The target was a family 2 AP endonuclease from Eubacteriales, a member of an enzyme family known for cutting DNA at abasic sites. Its sequence, which may represent one domain of the protein, was: MTLRKKQLALSNYPYYKHSFNYTLDSLQHLGATAIELYCCYPHFHIDDADLPHVAALKKNLGTHGMHPICLTPENGKYPINIAAEDPIARSRSIKTYAKCIQYANELECPTVQFHAGFNLLDCDYNKTWQRSVDSLNYLADIAEGYGVTITMEAAHKLATILNSSSQIAKMVAEIGSPNLTGMIDTLCLAHCNEDIHTAVKNIGPERIHHFHFSDCITTQPKNHLIPGSGDMDLDEILHVLSDINYKSYITIEIKSPYEYNPEEATRSSAEWILERLN

The site was a largely helical surface. Leu51, Pro52, Ala55 and Ala56 formed a nonpolar patch, Gln102, Asn105 and Glu106 offered polar partners, and the stretch from Tyr138 to Tyr146 combined aromatic rings with the acidic Asp141 and Glu144.

The starting design was a 94-residue minibinder: MKKKKLSPEDQRELKKLERQFERFEERWLSLRKARRRVLRKLRNLESSDGSDSRERRRFLRRLRREDRRIERFRRRWYRFRKMRRRFLRRIARR

This is the structural model for those sequences.
């Protein structure tokens, strides 16, 4: 096992029904140091913030012994579509992602996780792809200037035009920026009906710069579950990551149905994976 | 996280820094666009099979020049970001 315990990041994601103070206190109690910050009300929403707010956030995280390793903006509750046909929606979405990159720099956070946008089901996928390419060229230039890495997630075709590892690889190659790379989410593998070996091969080990880790029920992959409570072969996933010598962070991403006791769900998940890391 | 109340002087300085930062971003994007234009011309010469080695060398020299401009600007922008960060840290302590 080449994966190290210090590669584990925890997240505020399961705490989405609790205040931010409660969330930071709970994560501190669990000994969290590296965190992925899910950017949504009531914690920290990109479009509600300004630079003084981000500076205060950085101080607050530091006093709790934590630092962010990835910013992940909410795409659904505040509709984000950088590939939108509507130029107003597209421009607004691009501006939110550009702010996210700037705020990641102020937080000394090396990584952001983005979606490529989605296609309306009656619209031309290839035109949507081209609008995403144009938007990502712009965002990648911004990310290079700030020294931030964009990681692209594949998901269900209703959520994004990147609905396979091959499409991540195609987009990464088409943009051709060192600051735009891929990532893998275990639930999204199930959504895309892909195994971990295929995803790693298609993206390329050197182009996988972030990882979301959870279990699911693979025949109905609805929720990000505590490791061991679904039916995914998560030990195989960790072995594949070890074999490719994965050096970046692994974030435990869980949410529903743990709203009433997010600390225990996070603790259980952390214990499961830490027992398997070096 | 609640927005922090700033003195009128700090508000003016923040707005000044934000405007300066926007100009840095615009200049950065312009430099990146200019570099991409040179890369496309080099790719087109490679694809034409009848490439003029003199013209290829001319665009390679142009590319090196653009990379030097980009690196000088990146260092300026980094210094500006450090200054802005010091200001933001100061107001966060208040």
């Amino acid at each position: 096992m080449t994966l190290r315990k210090k590669q584990l990041a925890l997240s505020n994601y399961p705490y989405y029904k609790h205040s931010f103070n409660y969330t930071l206190d709970s994560l501190q109690h669990l000994g969290a140091t590296a965190i992925e910050l899910y950017c949504c009300y009531p914690h920290f929403h990109i479009d509600d913030a300004d630079l003084p707010h981000v500076a205060a956030l950085k101080k607050n995280l530091g006093t709790h012994g934590m630092h962010p390793i990835c910013l992940t903006p909410e795409n659904g509750k505040y509709p984000i579509n950088i590939a939108a046909e509507d130029p107003i929606a597209r421009s607004r979405s691009i501006k939110t992602y550009a702010k996210c990159i700037q705020y990641a720099n102020e937080l000394e956070c090396p990584t952001v996780q983005f979606h490529a946008g989605f296609n309306l089901l009656d619209c031309d996928y290839n035109k949507t792809w081209q609008r995403s390419v144009d938007s990502l060229n712009y965002l990648a230039d911004i990310a290079e200037g700030y020294g931030v890495t964009i990681t692209m997630e594949a998901a269900h075709k209703l959520a994004t035009i990147l609905n396979s590892s091959s499409q991540i690889a195609k987009m990464v190659a088409e943009i051709g920026s060192p600051n735009l790379t891929g990532m893998i989410d275990t639930l999204c593998l199930a959504h895309c009906n892909e195994d971990i070996h295929t995803a790693v091969k298609n993206i390329g080990p050197e182009r996988i710069h972030h990882f979301h880790f959870s279990d699911c029920i693979t025949t109905q992959p609805k929720n990000h579950l505590i490791p061991g409570s679904g039916d995914m072969d998560l030990d195989e996933i960790l072995h594949v990551l070890s074999d490719i010598n994965y050096k970046s962070y692994i974030t435990i991403e869980i949410k529903s149905p743990y709203e009433y006791n997010p600390e225990e769900a996070t603790r259980s998940s952390a214990e499961w994976i830490l027992e398997r890391l070096n | 996280m609640k927005k922090k109340k700033l003195s009128p002087e700090d508000q003016r300085e923040l707005k000044k820094l934000e405007r300066q930062f926007e100009r840095f971003e615009e200049r950065w994007l312009s430099l990146r666009k200019a570099r991409r234009r040179v890369l496309r011309k080099l790719r087109n010469l490679e694809s034409s099979d009848g490439s003029d080695s003199r013209e290829r060398r001319r665009f390679l020299r142009r590319l090196r020049r653009e990379d030097r401009r980009i690196e000088r600007f990146r260092r300026r922008w980094y210094r500006f970001r450090k200054m802005r960060r010091r200001f933001l840290r100061r107001i966060a302590r208040r």

Its N-terminal loop lay near target His53, and both of its helices reached from the nonpolar patch to the acidic stretch. Each variant was built from, and compared with, the best design up to that point, here called the working design. All structures and outcomes were computed, and none was measured in an experiment.

## Variant 1: L14Y

With L14Y, in the first helix, predicted binding was essentially unchanged. Binder Leu14 had rested against target Pro52, and the larger tyrosine also reached Leu51, while binder Glu25 stopped packing against target Tyr146. The gain and the loss may have offset each other, and the starting design was retained.

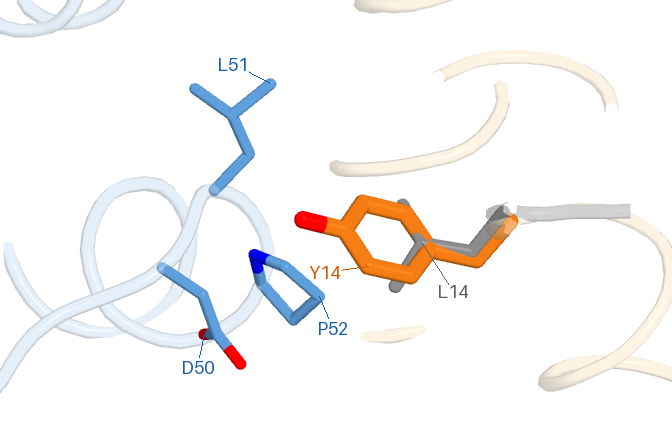
L14Y beside target Asp50, Leu51 and Pro52, with the old side chain in gray, the new one in orange and target residues in blue. Only one of the repeated predictions is pictured each time, with dashes for its possible hydrogen bonds; a bond that most other predictions lack is treated as absent in the text.

## Variant 2: R36M+R74N

The predicted effect of R36M+R74N was strongly negative. In the first helix, Arg36 had formed a salt bridge with target Asp141, and in the second, Arg74 had hydrogen-bonded to the backbone of target Glu144. The variant could not be placed reliably on the target, so its contacts were unknown. Removing long, positive side chains beside an acidic surface was a plausible cause, although neither substitution was tested alone.

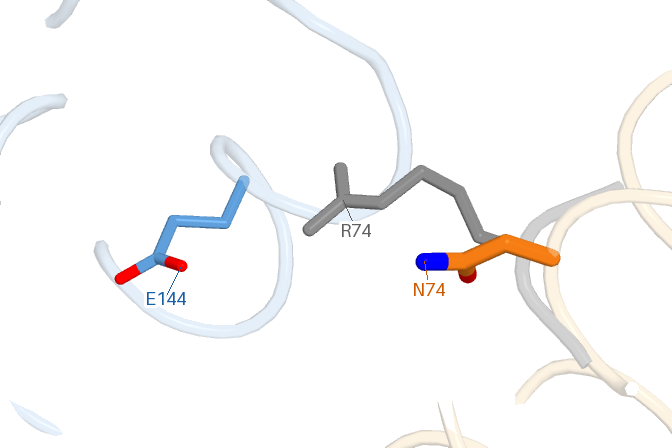
R74N near target Glu144, with the variant superimposed on the earlier design's pose.

## Variant 3: R32Y+R84Y

R32Y+R84Y greatly reduced predicted binding. Arg32, in the first helix, had paired with target Asp141 and Glu144, while Arg84, in the second, had lain against Leu51 and paired with Glu106. No dependable bound arrangement emerged for the variant. The lost charge, the bulk of the rigid rings, or both could have been responsible.

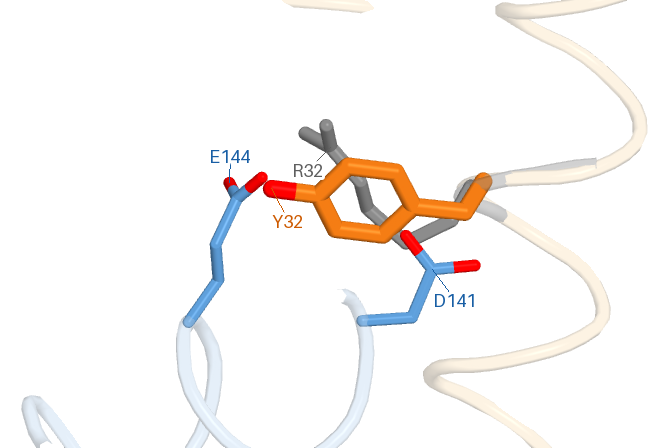
R32Y near target Asp141 and Glu144, with the variant overlaid on the earlier design's pose.

## Variant 4: K4P

Predicted binding was improved by K4P, in the N-terminal loop. Lys4 had made no persistent contact, whereas the proline settled against target Pro52 and Ala56. Its compact nonpolar ring probably suited this patch, and its restricted backbone may have steadied the loop. This variant became the working design.

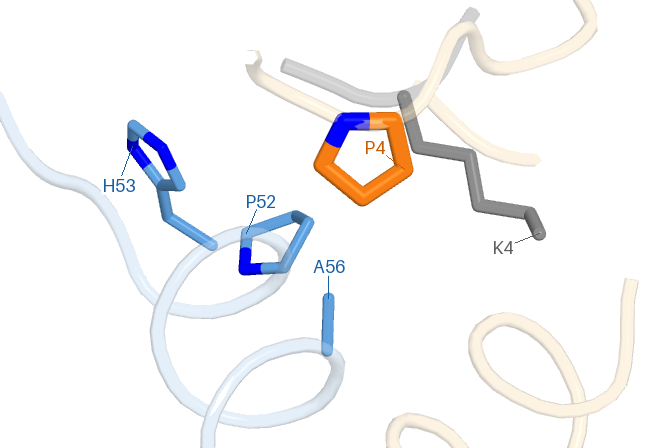
K4P beside target Pro52, His53 and Ala56.

## Variant 5: L6F+E18W

L6F+E18W had a large negative predicted effect. Leu6 in the loop had only grazed target Pro52, and Glu18 in the first helix had scarcely reached Leu51. Phe6 now packed against Pro52, and Trp18 against Leu51 and Gln102, but binder Arg84 lost a hydrogen bond to Gln102 and binder Ala92 parted from Ala55. The added rings may have displaced the second helix, outweighing their own contacts.

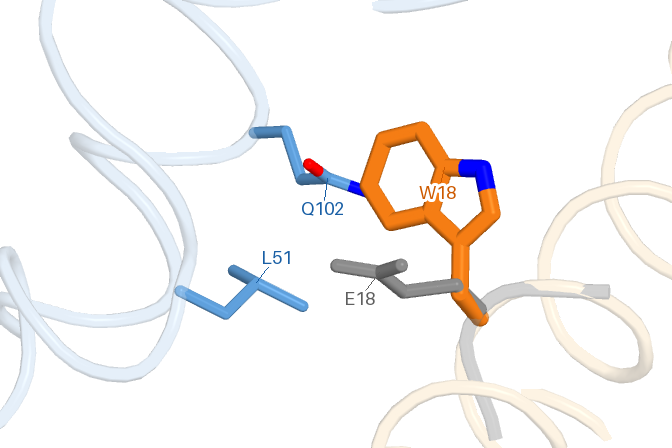
E18W beside target Leu51 and Gln102.

## Variant 6: L6N

On its own, L6N sharply reduced predicted binding. Asparagine, like leucine, only brushed target Pro52, and the hydrogen bond from binder Arg84 to target Gln102 disappeared. These small changes did not explain so large an effect. Leu6 may have helped to position the loop in a way that neither a polar amide nor a larger ring could reproduce.

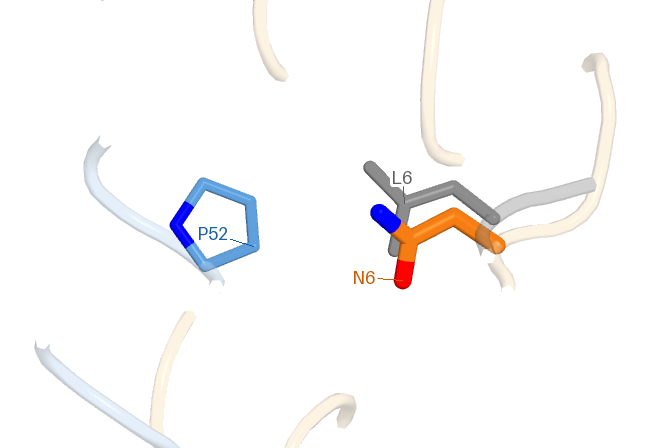
L6N beside target Pro52.

## Variant 7: L14Y+A92V

For L14Y+A92V, the predicted effect was positive. Tyr14 kept the contact with target Pro52, extended it to Leu51 and hydrogen-bonded to the Leu51 backbone. Near the end of the second helix, Val92 preserved alanine's contact with target Ala55 and its backbone hydrogen bond to Lys59, and also reached Ala56.

Because L14Y alone had been neutral in the starting design, the gain may have come from valine filling out the nonpolar contact, or from the substitutions acting together. Both were carried forward.

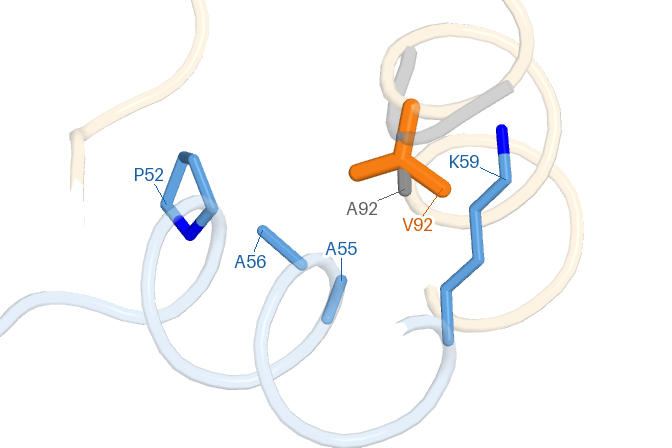
A92V beside target Pro52, Ala55, Ala56 and Lys59.

## Variant 8: K3A+F21N

K3A+F21N improved predicted binding. In the loop, Ala3 touched target His53 as lysine had. In the first helix, Phe21 had pressed against target Gln102 and Tyr146, and Asn21 instead hydrogen-bonded to both, while binder Arg84 regained its bond to Gln102. A small amide plausibly matched these polar groups better than a phenyl ring, although its contribution could not be separated from that of K3A. Both substitutions entered the working design.

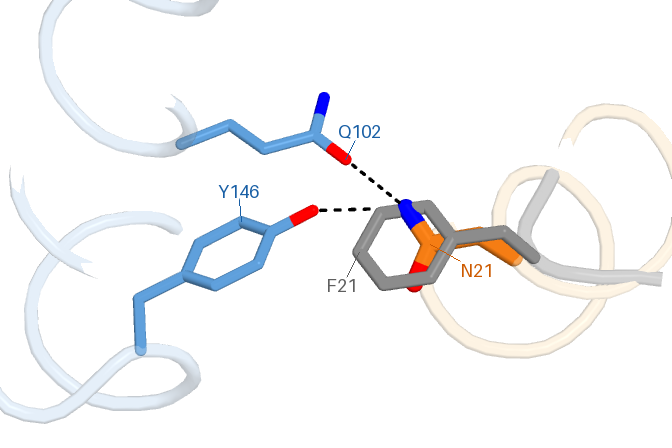
F21N beside target Gln102 and Tyr146.

## Variant 9: M1F

M1F left predicted binding about the same. At the binder's N terminus, phenylalanine retained methionine's contacts with target His53, Ala56, Leu57 and Asn60, and added packing against target Phe20 and a backbone hydrogen bond to target Asn21. Methionine apparently covered this surface adequately already, and it was kept.

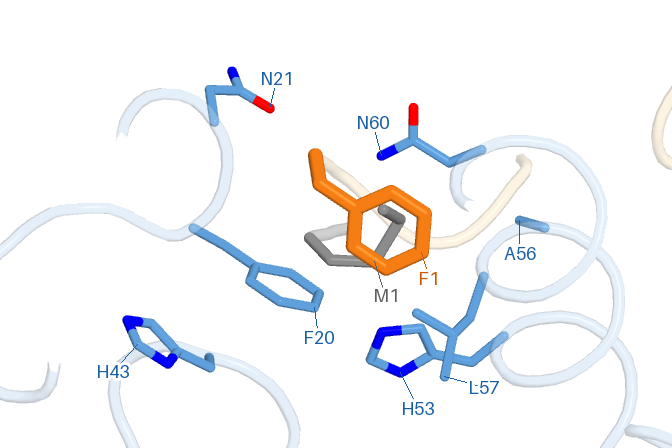
M1F among target Phe20, Asn21, His43, His53, Ala56, Leu57 and Asn60.

## Variant 10: Y14H+E25D

Predicted binding was reduced by Y14H+E25D, both in the first helix. His14 still touched target Pro52 but lost tyrosine's packing and hydrogen bond at Leu51. Asp25 kept the hydrogen bond to target Tyr146 without packing against it as glutamate had. Both replacements were shorter, suggesting that reach mattered at one or both positions.

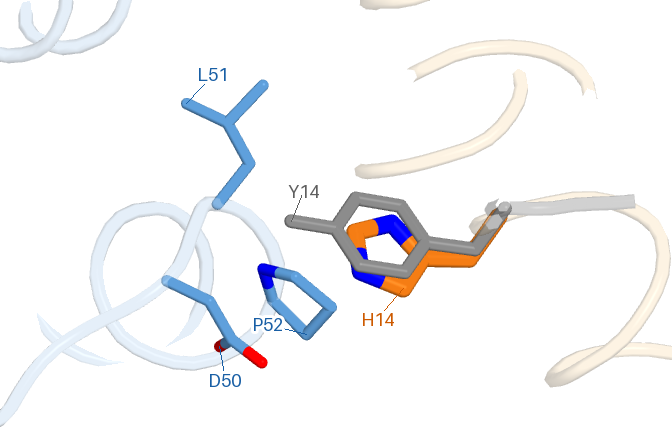
Y14H beside target Asp50, Leu51 and Pro52.

## Variant 11: R32M+L60A

The predicted effect of R32M+L60A was neutral, and the pair was not adopted. Met32 stayed against target Asp141 but gave up arginine's salt bridges to Asp141 and Glu144. Nearby, binder Arg35 took up a salt bridge with Glu144, which may have compensated. Binder position 60, in the second helix, had no lasting contact with the target as either leucine or alanine.

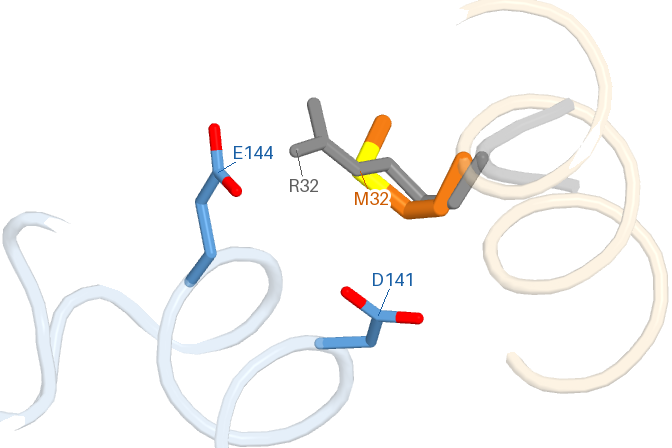
R32M beside target Asp141 and Glu144.

## Variant 12: N21T

N21T had a negative predicted effect. Binder Asn21 had hydrogen-bonded to target Gln102 and Tyr146, whereas threonine held no stable contact. Binder Tyr14 and Trp28 also lost their hydrogen bonds to the target backbone. The shorter, branched side chain probably could not reach asparagine's partners, allowing the first helix to shift.

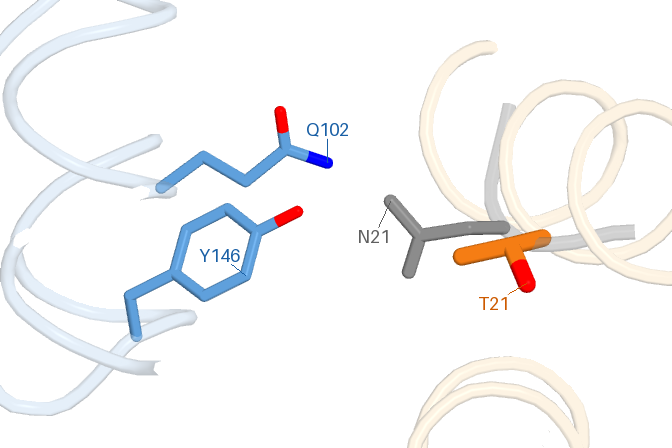
N21T beside target Gln102 and Tyr146.

## Variant 13: E46A

After E46A, predicted binding was unchanged. Neither glutamate nor alanine engaged the target from this position late in the first helix, consistent with its lying outside the interface. The working design stayed as it was.

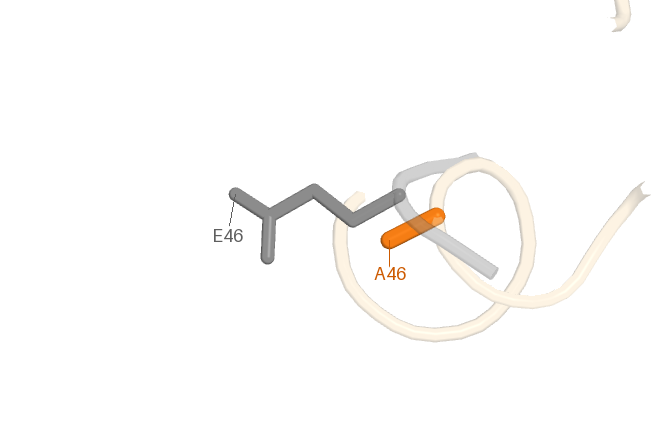
E46A, with no target residue near enough to be drawn.

## Variant 14: M1F+R32M

Combining M1F+R32M made no appreciable difference to predicted binding. Phe1 again reached target Phe20 and Asn21, although it lost His53. Met32 again lay against target Asp141 without salt bridges, and this time binder Arg74 paired with Glu144. Other arginines thus seemed able to stand in for Arg32, but neither substitution was carried forward.

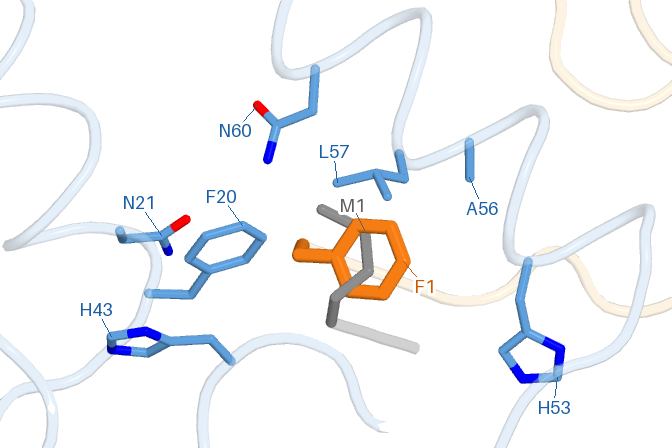
M1F with target Phe20, Asn21, His43, His53, Ala56, Leu57 and Asn60.

## Variant 15: R81W+R84H

R81W+R84H, in the second helix, reduced predicted binding. Arg81 had hydrogen-bonded to target Asn105 and leaned on Tyr146; tryptophan covered Asn105, Gly145 and Tyr146 but lacked the bond. His84 still touched target Leu51, but neither it nor binder Asn21 bonded to Gln102. Exchanging flexible, charged donors for rings may have disrupted this polar network, although the substitutions were not tested separately.

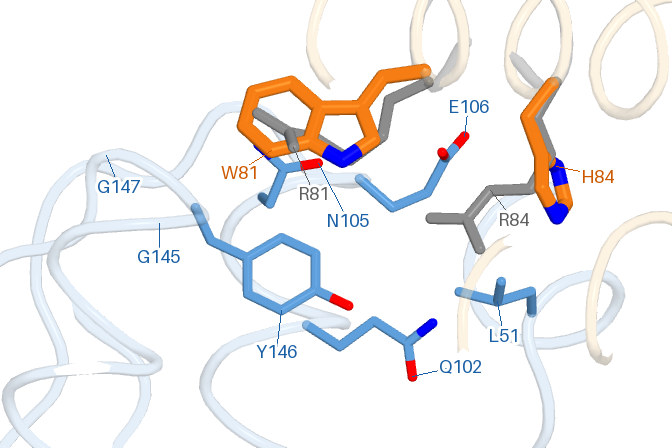
R81W+R84H among target Leu51, Gln102, Asn105, Glu106, Gly145, Tyr146 and Gly147.

## Variant 16: R32M+R84L

With R32M+R84L, predicted binding was effectively unchanged, and the working design was retained. Met32 kept only its packing against target Asp141, and binder Arg74 again paired with Glu144. Leu84 made only marginal contact with target Leu51, and Gln102 lost its hydrogen bonds to binder positions 21 and 84, while binder Pro4 regained target Ala56. The bonds to Gln102 therefore appeared dispensable here, making their loss an unlikely sole cause of earlier reductions.

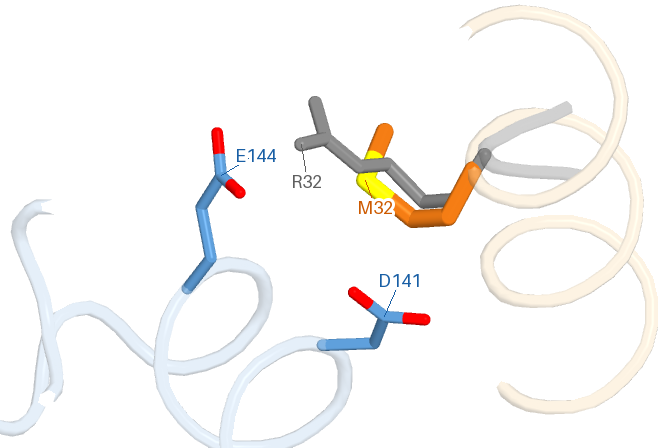
R32M next to target Asp141 and Glu144.

## The final design and the target's preferences

The best design overall was variant 8, which carried K3A+K4P+L14Y+F21N+A92V. Its predicted binding was greatly improved over the start, and its interface was modelled with confidence. Its sequence was: MKAPKLSPEDQREYKKLERQNERFEERWLSLRKARRRVLRKLRNLESSDGSDSRERRRFLRRLRREDRRIERFRRRWYRFRKMRRRFLRRIVRR

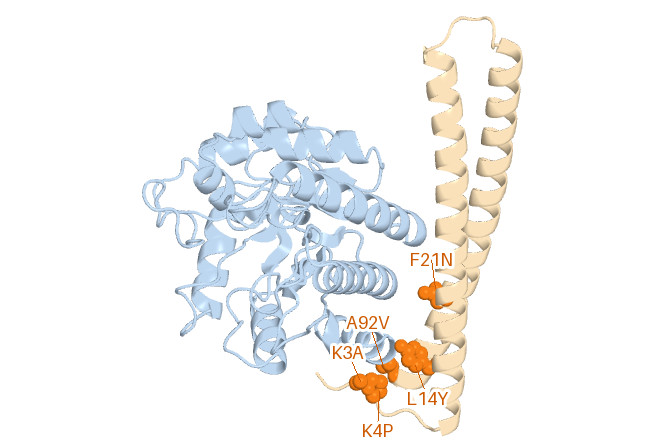
The final complex, with the target in pale blue, the binder in pale orange and side chains that differ from the start as orange spheres.

Around the target's nonpolar patch, the predictions favored Pro4 and Leu6 in the binder's loop, together with the pairing of a long, hydrogen-bonding Tyr14 and a compact Val92. Binder Met1, Leu88 and Ile91 completed this packing. At the polar centre, around target Gln102, Asn105 and Tyr146, they favored hydrogen-bonding side chains with sufficient reach, as in binder Asn21, Glu25 and Arg81. Binder Trp28, Leu29 and Trp77 covered the stretch from target Tyr138 to Tyr146, and Arg85 paired with target Glu106 and Glu108, although these positions were never varied. Near target Asp141 and Glu144, the predictions favored keeping positive charge, with methionine tolerated at binder position 32 while the surrounding arginines remained.

The predictions argued against asparagine at binder position 6, threonine at 21, shortening 14 and 25 together, and removing Arg36 and Arg74 together. They also disfavored the paired rings tried at positions 6 and 18, 32 and 84, and 81 and 84. Overall, they rewarded a close nonpolar fit and well-placed polar groups more than added bulk.